# Tuning a minibinder against gluconokinase

The target is bacterial gluconokinase.

Target sequence: MGVSGSGKSLIGSGLAARHGWVFVDGDDLHPEANVAKMAAGIPLTDADRWPWLDAVAATLAGSPGGIVVACSALRRVYRDRIRAAAPDAVFVELAGSRELLWERMTARPGHFMPASLLDSQLATLEPLAPDEAGVIVSIDGPPAEVLARVDAAVTPRPPVI

Starting binder: RRYTLYARLEYEARSEEQRRLMEEQAEDMISILRRIGKKFIRESRVRRVRFPALLRLEDEEGREFPGRLEVELVEN

Predicted complex (target, then binder):
């Protein structure tokens, strides 16, 4: 989990590849109604998110061979919903300073994100609490070092979000 | 390739609205899990996958009502 630009897809797919696990982008789990709303520029409500989060949780719970799902899951209430349906899920928060996240996003070719979107995501972010099953991992350093930290923190606890 | 999908939905509804909402959400979930199940079978080289899903919906009065859905996808 983490904000856009934190490396959820890069680190998540790398972790899955290391272990022969399946990688799923959580954005692929939206029902058609949510896709239509996003295409029309209409913001999603929490009522719109519940079916999506239920799909994330069902995917995690149904994959005993190991799976990584890239999902922002920025608020604790979203994570609590996932955990209720997938109690074995381990959350990995990819954390970095605003400066580092901005630097990473602006360095990516063909990727565009306004500063206002990053700030909105950071304002929404409720970091993993100490009582949550998960780990916070710094994105400082090259991707290979970040992946090694994530791998050390989650082994042997699939499925991972 | 050919796939067989099995789905089982258990819920209690107190109104026609609750029944309709649950059945619509379950149809959406089955559609999603069919797509993901095909991806999982292909990428993991397994013949079957099963997804438990807990659905918690709200009606117009804000009442929460649960449903349990189980979806299994089998490659033939």
């Amino acid at each position: 989990m983490g904000v856009s630009g934190s490396g959820k897809s890069l680190i998540g797919s790398g972790l899955a590849a290391r272990h022969g696990w399946v990688f799923v982008d959580g954005d692929d789990l939206h029902p058609e109604a949510n896709v239509a709303k996003m295409a029309a520029g209409i913001p999603l409500t929490d009522a719109d998110r519940w079916p999506w989060l239920d799909a994330v949780a069902a995917t995690l719970a149904g994959s005993p061979g190991g799976i990584v799902v890239a999902c922002s899951a920025l608020r604790r209430v979203y994570r609590d919903r996932i955990r209720a349906a997938a109690p074995d899920a381990v959350f990995v928060e990819l954390a970095g300073s605003r400066e580092l996240l901005w630097e990473r996003m602006t360095a990516r070719p063909g990727h565009f994100m306004p500063a206002s979107l990053l700030d909105s995501q950071l304002a929404t972010l409720e970091p993993l609490a100490p009582d949550e099953a998960g780990v916070i991992v710094s994105i400082d350093g090259p991707p290979a070092e970040v992946l090694a930290r994530v791998d050390a923190a989650v082994t042997p606890r699939p499925p991972v979000i | 390739r050919r796939y067989t999908l099995y789905a089982r939905l258990e819920y209690e509804a107190r109104s026609e609205e609750q029944r309709r909402l649950m059945e619509e959400q379950a149809e959406d979930m089955i559609s999603i899990l069919r797509r993901i199940g095909k991806k999982f079978i292909r990428e993991s080289r397994v013949r079957r996958v099963r997804f438990p899903a807990l659905l918690r919906l709200e009606d117009e009065e804000g009442r929460e009502f649960p449903g349990r859905l189980e979806v299994e996808l089998v490659e033939n």

All structures and binding outcomes here come from computation, and none has been measured.

## The first helix and second strand

Problem: Binder M29, in the first helix, rests on target D54 and A55, while binder F51, in the second strand, lies against target T59 and G62. Can M29Y/F51L out-bind the starting design?

Solution: No, it is predicted to fall short, with no reliable docking position. Tyrosine may crowd the target helix, or leucine may cover less surface than phenylalanine. The paired changes leave the cause open.

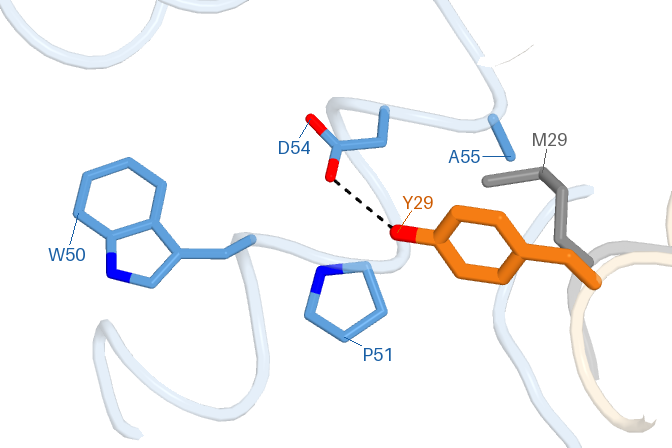
M29Y near target W50, P51, D54 and A55, with the old side chain gray, the new one orange and target residues blue. Here and below, any dashes link polar atoms that lie close in one sampled model; the text goes by what most predictions agree on, which may be fewer bonds.

Problem: Binder L54, in the second strand, grazes target D54 and A85. How does L54P bind compared with the running best, still the starting design?

Solution: It is predicted to bind far more weakly, and its placement is uncertain. Proline lacks a backbone amide hydrogen and restricts the chain, so it probably distorts the strand.

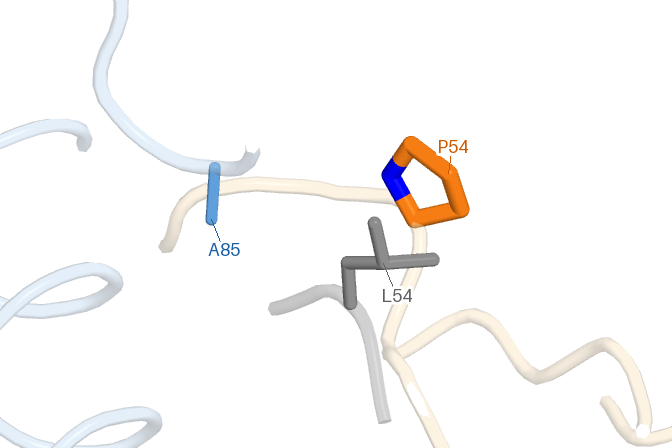
L54P overlaid on the earlier pose, beside target A85.

Problem: Binder F51 sets its ring against target T59 and G62. Does F51V leave affinity intact?

Solution: No, predicted affinity drops sharply, and no dependable complex emerges. Valine suits a strand, but it is probably too short to reach the surface the ring covers.

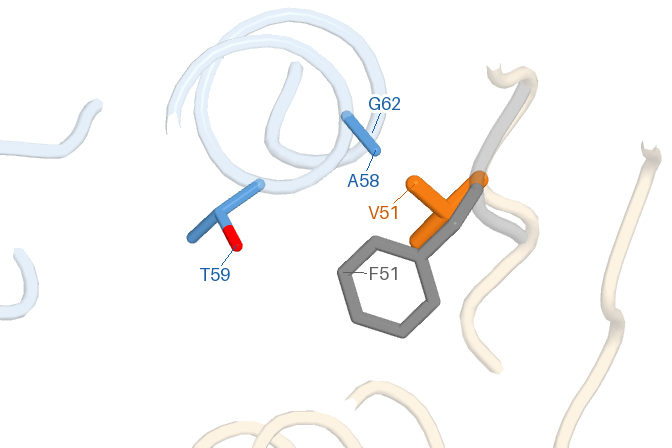
F51V overlaid on the earlier pose, near target A58, T59 and G62.

Problem: Can F51N, which puts an amide in place of that same ring on target T59 and G62, out-bind the running best?

Solution: No, it falls far short in the prediction, without a convincing fit. Asparagine is smaller and polar. Together with valine, it suggests that this spot needs a broad nonpolar side chain.

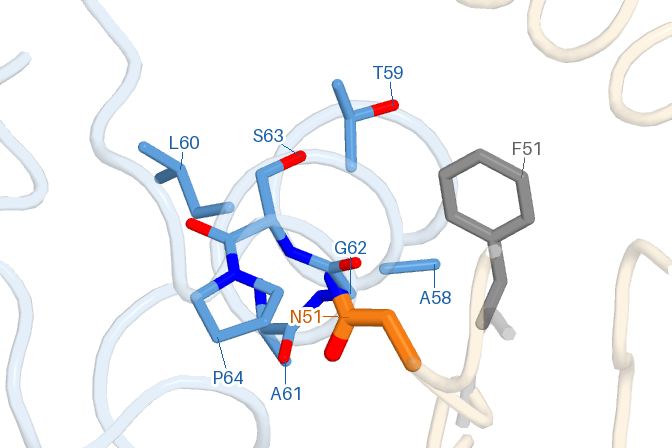
F51N overlaid on the earlier pose, near target A58 through P64.

Problem: Binder V49, in the second strand, only brushes target G62. How does V49M compare with the running best?

Solution: Its modelled binding is weaker, and its position on the target is unclear. So light a contact explains little, though branched valine may support the strand better than flexible methionine.

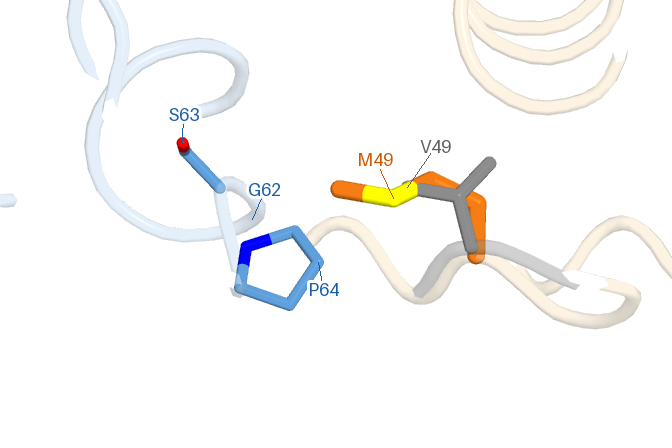
V49M near target G62, S63 and P64.

Problem: Binder F40, in the first helix, leans on target V22 and S63, and binder R50, in the second strand, skims target G62. Does F40P/R50K preserve affinity?

Solution: No, computed affinity falls steeply, with no trustworthy docking. A proline that disrupts the helix is the likelier culprit, since lysine keeps arginine's charge, but neither change is tested alone.

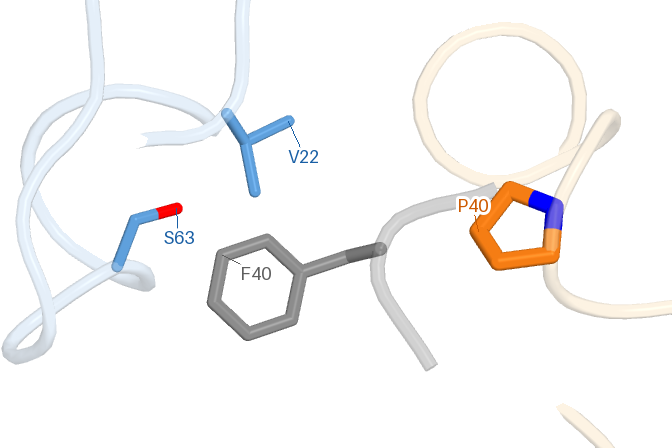
F40P overlaid on the earlier pose, beside target V22 and S63.

## The loop, the strands and the helix beside target D28

Problem: Binder R45 sits in the loop after the first helix and makes no lasting contact with the target. Can R45G out-bind the running best?

Solution: Yes, it is predicted to, and it becomes the running best. G45 makes no lasting contact either, but binder R35 gains a hydrogen bond to the backbone of target D28, and binder I36 now meets target T59. Glycine allows backbone angles that other residues resist, which may let the helix settle more comfortably.

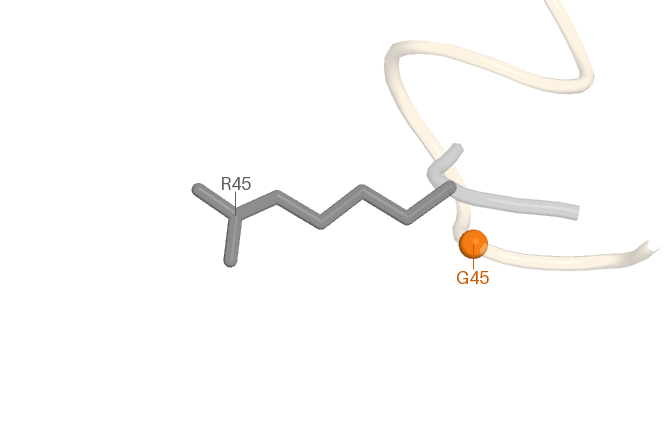
R45G, with no target residue near enough to draw.

Problem: Binder R35, in the first helix, now hydrogen-bonds to target D28's backbone, while binder E64, in the third strand, has no stable target contact. How does R35Q/E64F bind compared with the running best?

Solution: It is expected to bind far more weakly, and the model cannot place it with confidence. Glutamine lacks arginine's reach and charge, but a new phenylalanine could also disturb the binder, so neither takes the blame alone.

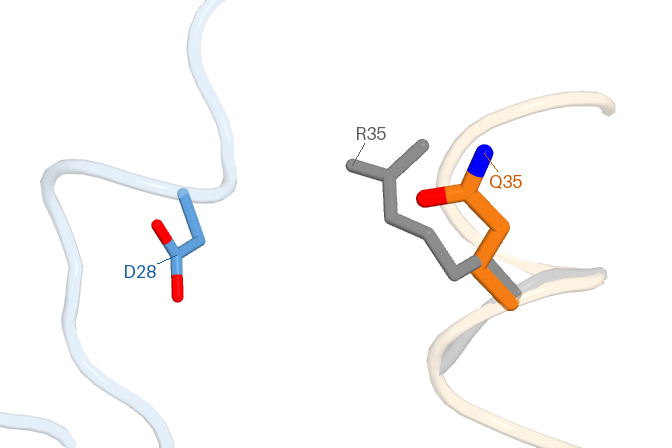
R35Q overlaid on the earlier pose, beside target D28.

Problem: Binder P52, in the second strand, nestles against target A61. Does P52A leave affinity intact?

Solution: No, predicted affinity plunges, and the docking becomes uncertain. Proline's ring probably both supplies a compact contact and fixes the local backbone shape, jobs that alanine would do less well.

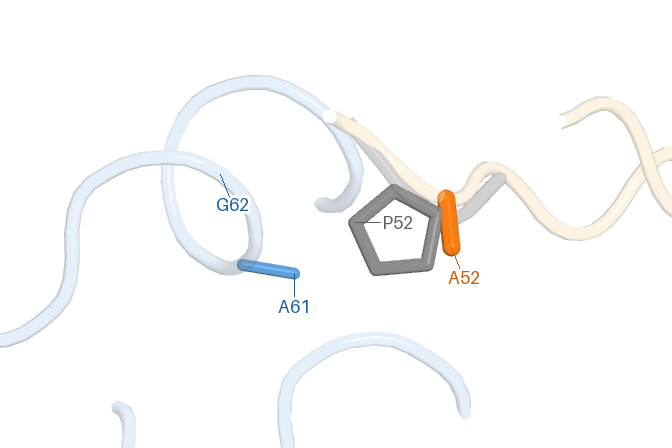
P52A overlaid on the earlier pose, near target A61 and G62.

Problem: Binder L73, in the third strand, has no persistent contact with the target. Can L73M out-bind the running best?

Solution: No, the prediction is roughly a tie, and the change is not kept. M73 also stays off the target, while binder I36 loses its contact with target T59. A similar nonpolar side chain away from the interface seems easy to accommodate.

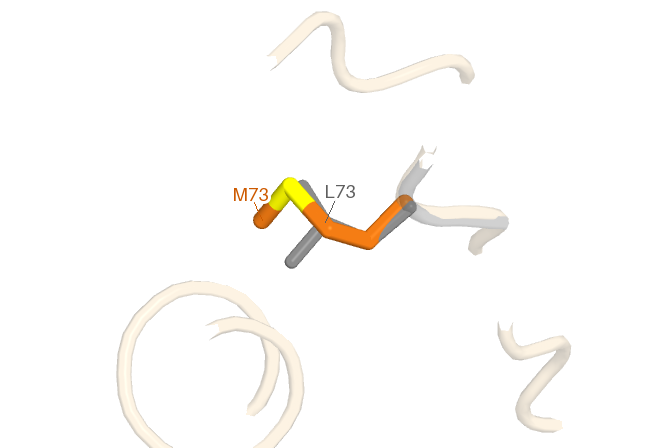
L73M, with no target residue close enough to show.

Problem: Binder R35 donates a hydrogen bond to target D28's backbone. How does R35Y compare with the running best?

Solution: Its predicted binding is much weaker, with no well-defined complex. Tyrosine can donate a hydrogen bond, but its rigid, uncharged ring probably cannot follow arginine's path to the target.

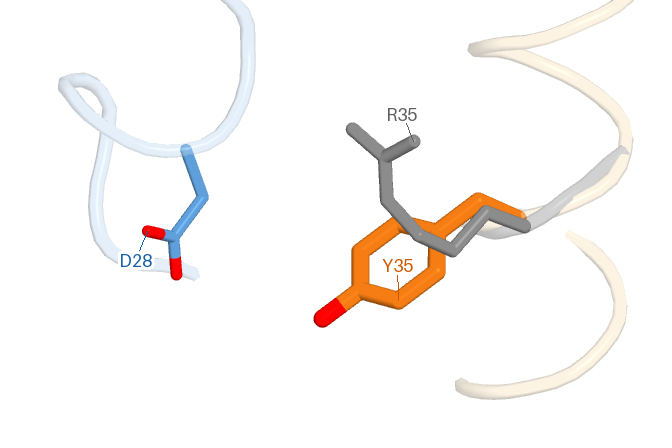
R35Y overlaid on the earlier pose, beside target D28.

Problem: Binder I36, in the first helix, touches target V24, L29 and T59, and binder P52 touches target A61. Does I36R/P52I preserve affinity?

Solution: No, modelled affinity drops heavily, and no credible docking is found. Arginine brings a charge to a largely nonpolar patch, while isoleucine removes the proline's backbone constraint. Either could be responsible.

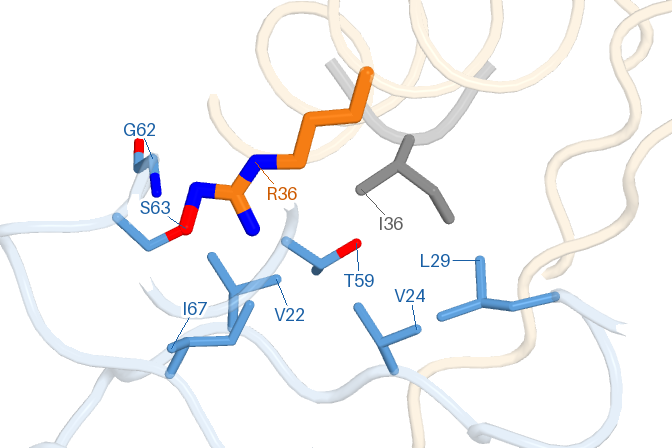
I36R near target V22, V24, L29, T59 and I67.

Problem: Can R35E, which reverses the charge of the binder residue bonded to target D28's backbone, out-bind the running best?

Solution: No, it is predicted to fall far short, and its placement is unreliable. Glutamate cannot donate that hydrogen bond, and the acidic side chain of target D28 probably repels it.

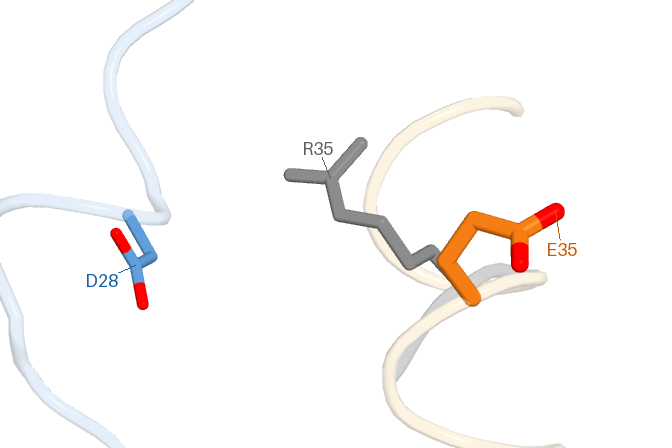
R35E overlaid on the earlier pose, beside target D28.

Problem: In the second strand, binder R50 brushes target G62 and binder L55 brushes target D54. How does R50M/L55E bind compared with the running best?

Solution: It binds far more weakly in the model, which finds no secure position for it. The faint original contacts don't explain this. The pair makes the binder more negative, which may be unwelcome near target D54, or it may unsettle the fold.

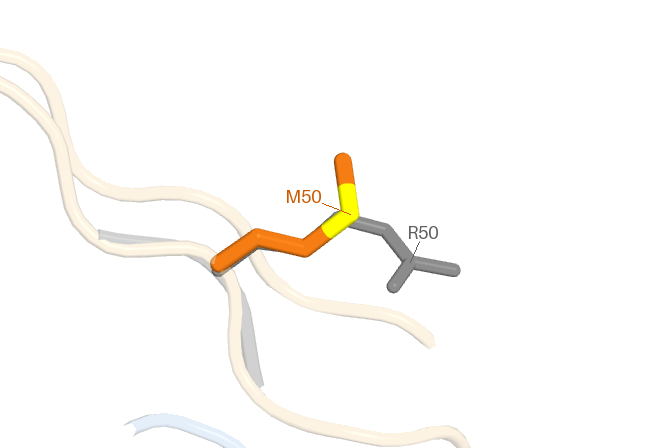
R50M overlaid on the earlier pose, with no target residue near enough to draw.

Problem: Does R35H, which puts a small ring in place of the binder arginine bonded to target D28's backbone, leave affinity intact?

Solution: No, expected affinity falls sharply, again without a firm docking position. Histidine is shorter and mostly neutral. Every replacement tried here gives up both reach and positive charge, so either or both may matter.

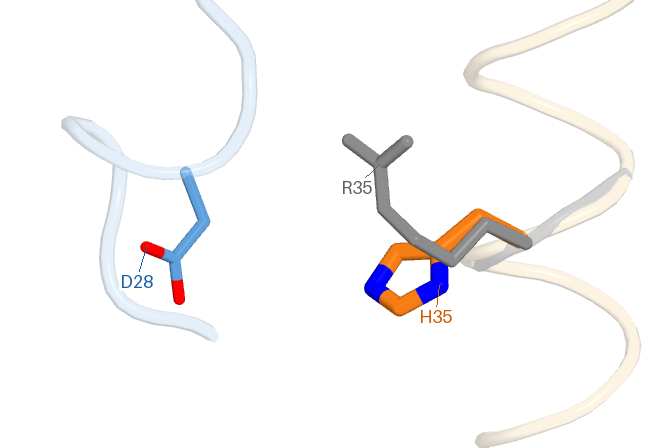
R35H overlaid on the earlier pose, beside target D28.

## The patches around target V22 and A85

Problem: Binder F40 presses on target V22 and S63. Can F40E out-bind the running best?

Solution: No, it falls far short in the prediction, with no convincing complex. Glutamate would have to shed water beside nonpolar target V22 and I67, apparently without a partner for its charge.

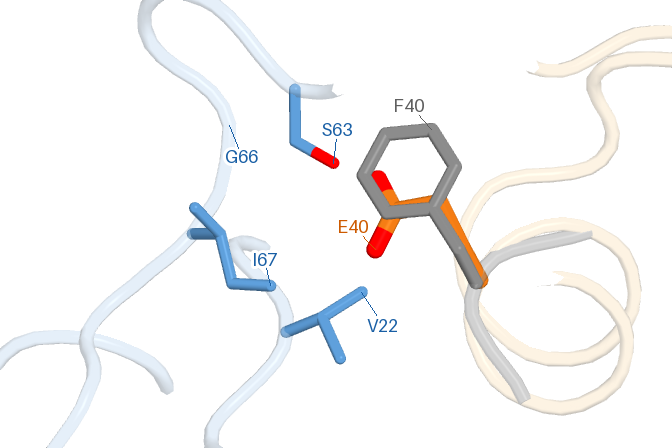
F40E overlaid on the earlier pose, near target V22, S63, G66 and I67.

Problem: How does F40I, which replaces the same ring on target V22 and S63 with a branched side chain, compare with the running best?

Solution: It is predicted to bind far more tightly and becomes the running best, keeping R45G. I40 contacts target I67, and binder V46 now rests on target P64, although binder I36 loses target T59. Isoleucine stays nonpolar with less bulk, which probably lets the helix end and loop sit more snugly.

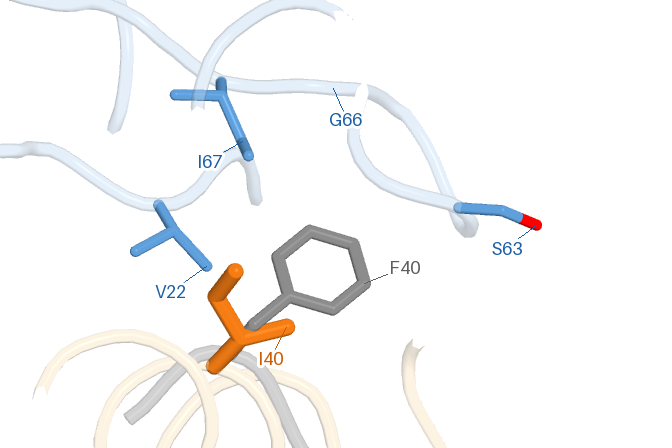
F40I near target V22, S63, G66 and I67.

Problem: Binder L54 still only grazes target D54 and A85. Does L54V leave affinity intact?

Solution: Yes, predicted affinity is about the same, and the running best stands. V54 sits more fully against target A85, but that seems to add little. Unlike proline, valine keeps the backbone amide hydrogen and suits a strand.

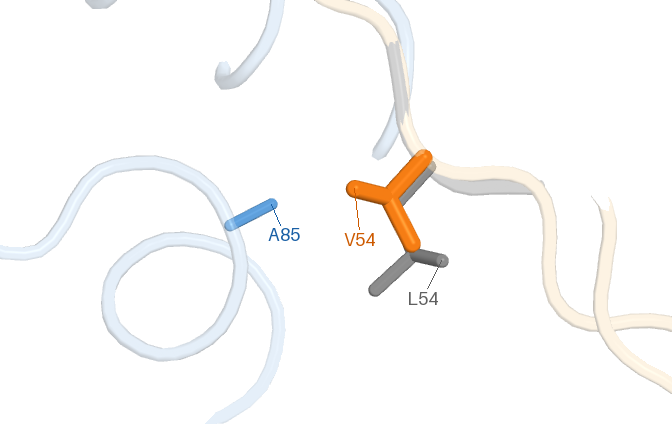
L54V beside target A85.

Problem: Binder E43, at the end of the first helix, lies on target V22, and binder L54 lightly meets target D54 and A85. Can E43A/L54V out-bind the running best?

Solution: Yes, it is predicted to, and both changes are kept. A43 retains target V22, and V54 rests on target A85. Binder K39 gives up target V24 and a hydrogen bond to target F23's backbone, forming a salt bridge with target D28 instead. Binder I32 gains target H30, while binder F51 loses target G62.

Since L54V alone ties, the gain probably comes from E43A, by itself or in concert with valine. Alanine removes a charge from a nonpolar contact and may free binder K39 to pair with the target.

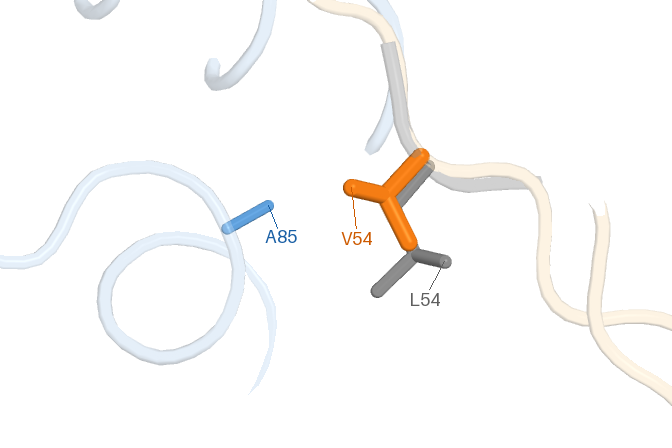
L54V, from the E43A/L54V variant, beside target A85.

## The whole interface

The best design overall carries F40I/E43A/R45G/L54V. It has a confidently modelled interface and is predicted to bind far more tightly than the starting design.

Final binder: RRYTLYARLEYEARSEEQRRLMEEQAEDMISILRRIGKKIIRASGVRRVRFPAVLRLEDEEGREFPGRLEVELVEN

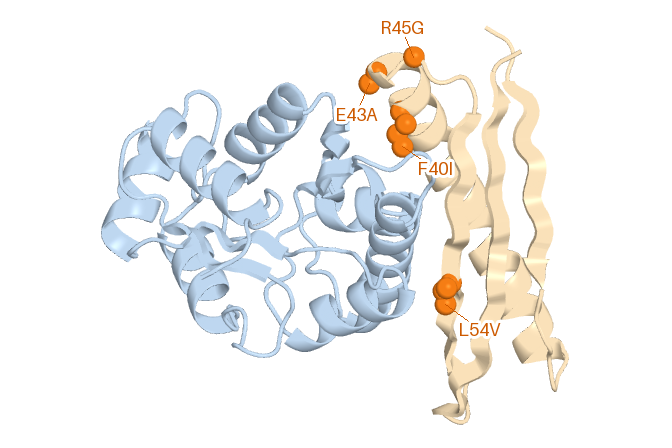
The final complex, with the target pale blue, the binder pale orange and side chains that differ from the start as orange spheres.

The predictions favor a largely nonpolar face on the binder's first helix. Binder M29, I32, L33 and I36 cover target L29, H30, P31, D54, A55 and A58, though none is tested alone. Further along, they favor isoleucine at binder position 40 against target V22 and I67, and alanine at 43 against target V22. Glycine at binder position 45 appears to help indirectly, beside the contact between binder V46 and target P64.

Near target D28, they favor long, positive side chains: binder R35 for its backbone and binder K39 for its carboxylate. On the second strand, they favor binder F51's broad ring on target T59, binder P52 on target A61, and leucine or valine at binder position 54 near target A85. Hydrogen bonds from binder R50 to target S63 and binder R56 to target R81 complete this edge, though the latter pair brings like charges together.

The predictions disfavor glutamate at binder positions 35 and 40, tyrosine or histidine at 35, methionine at 49, small side chains at 51, alanine at 52 and proline at 54.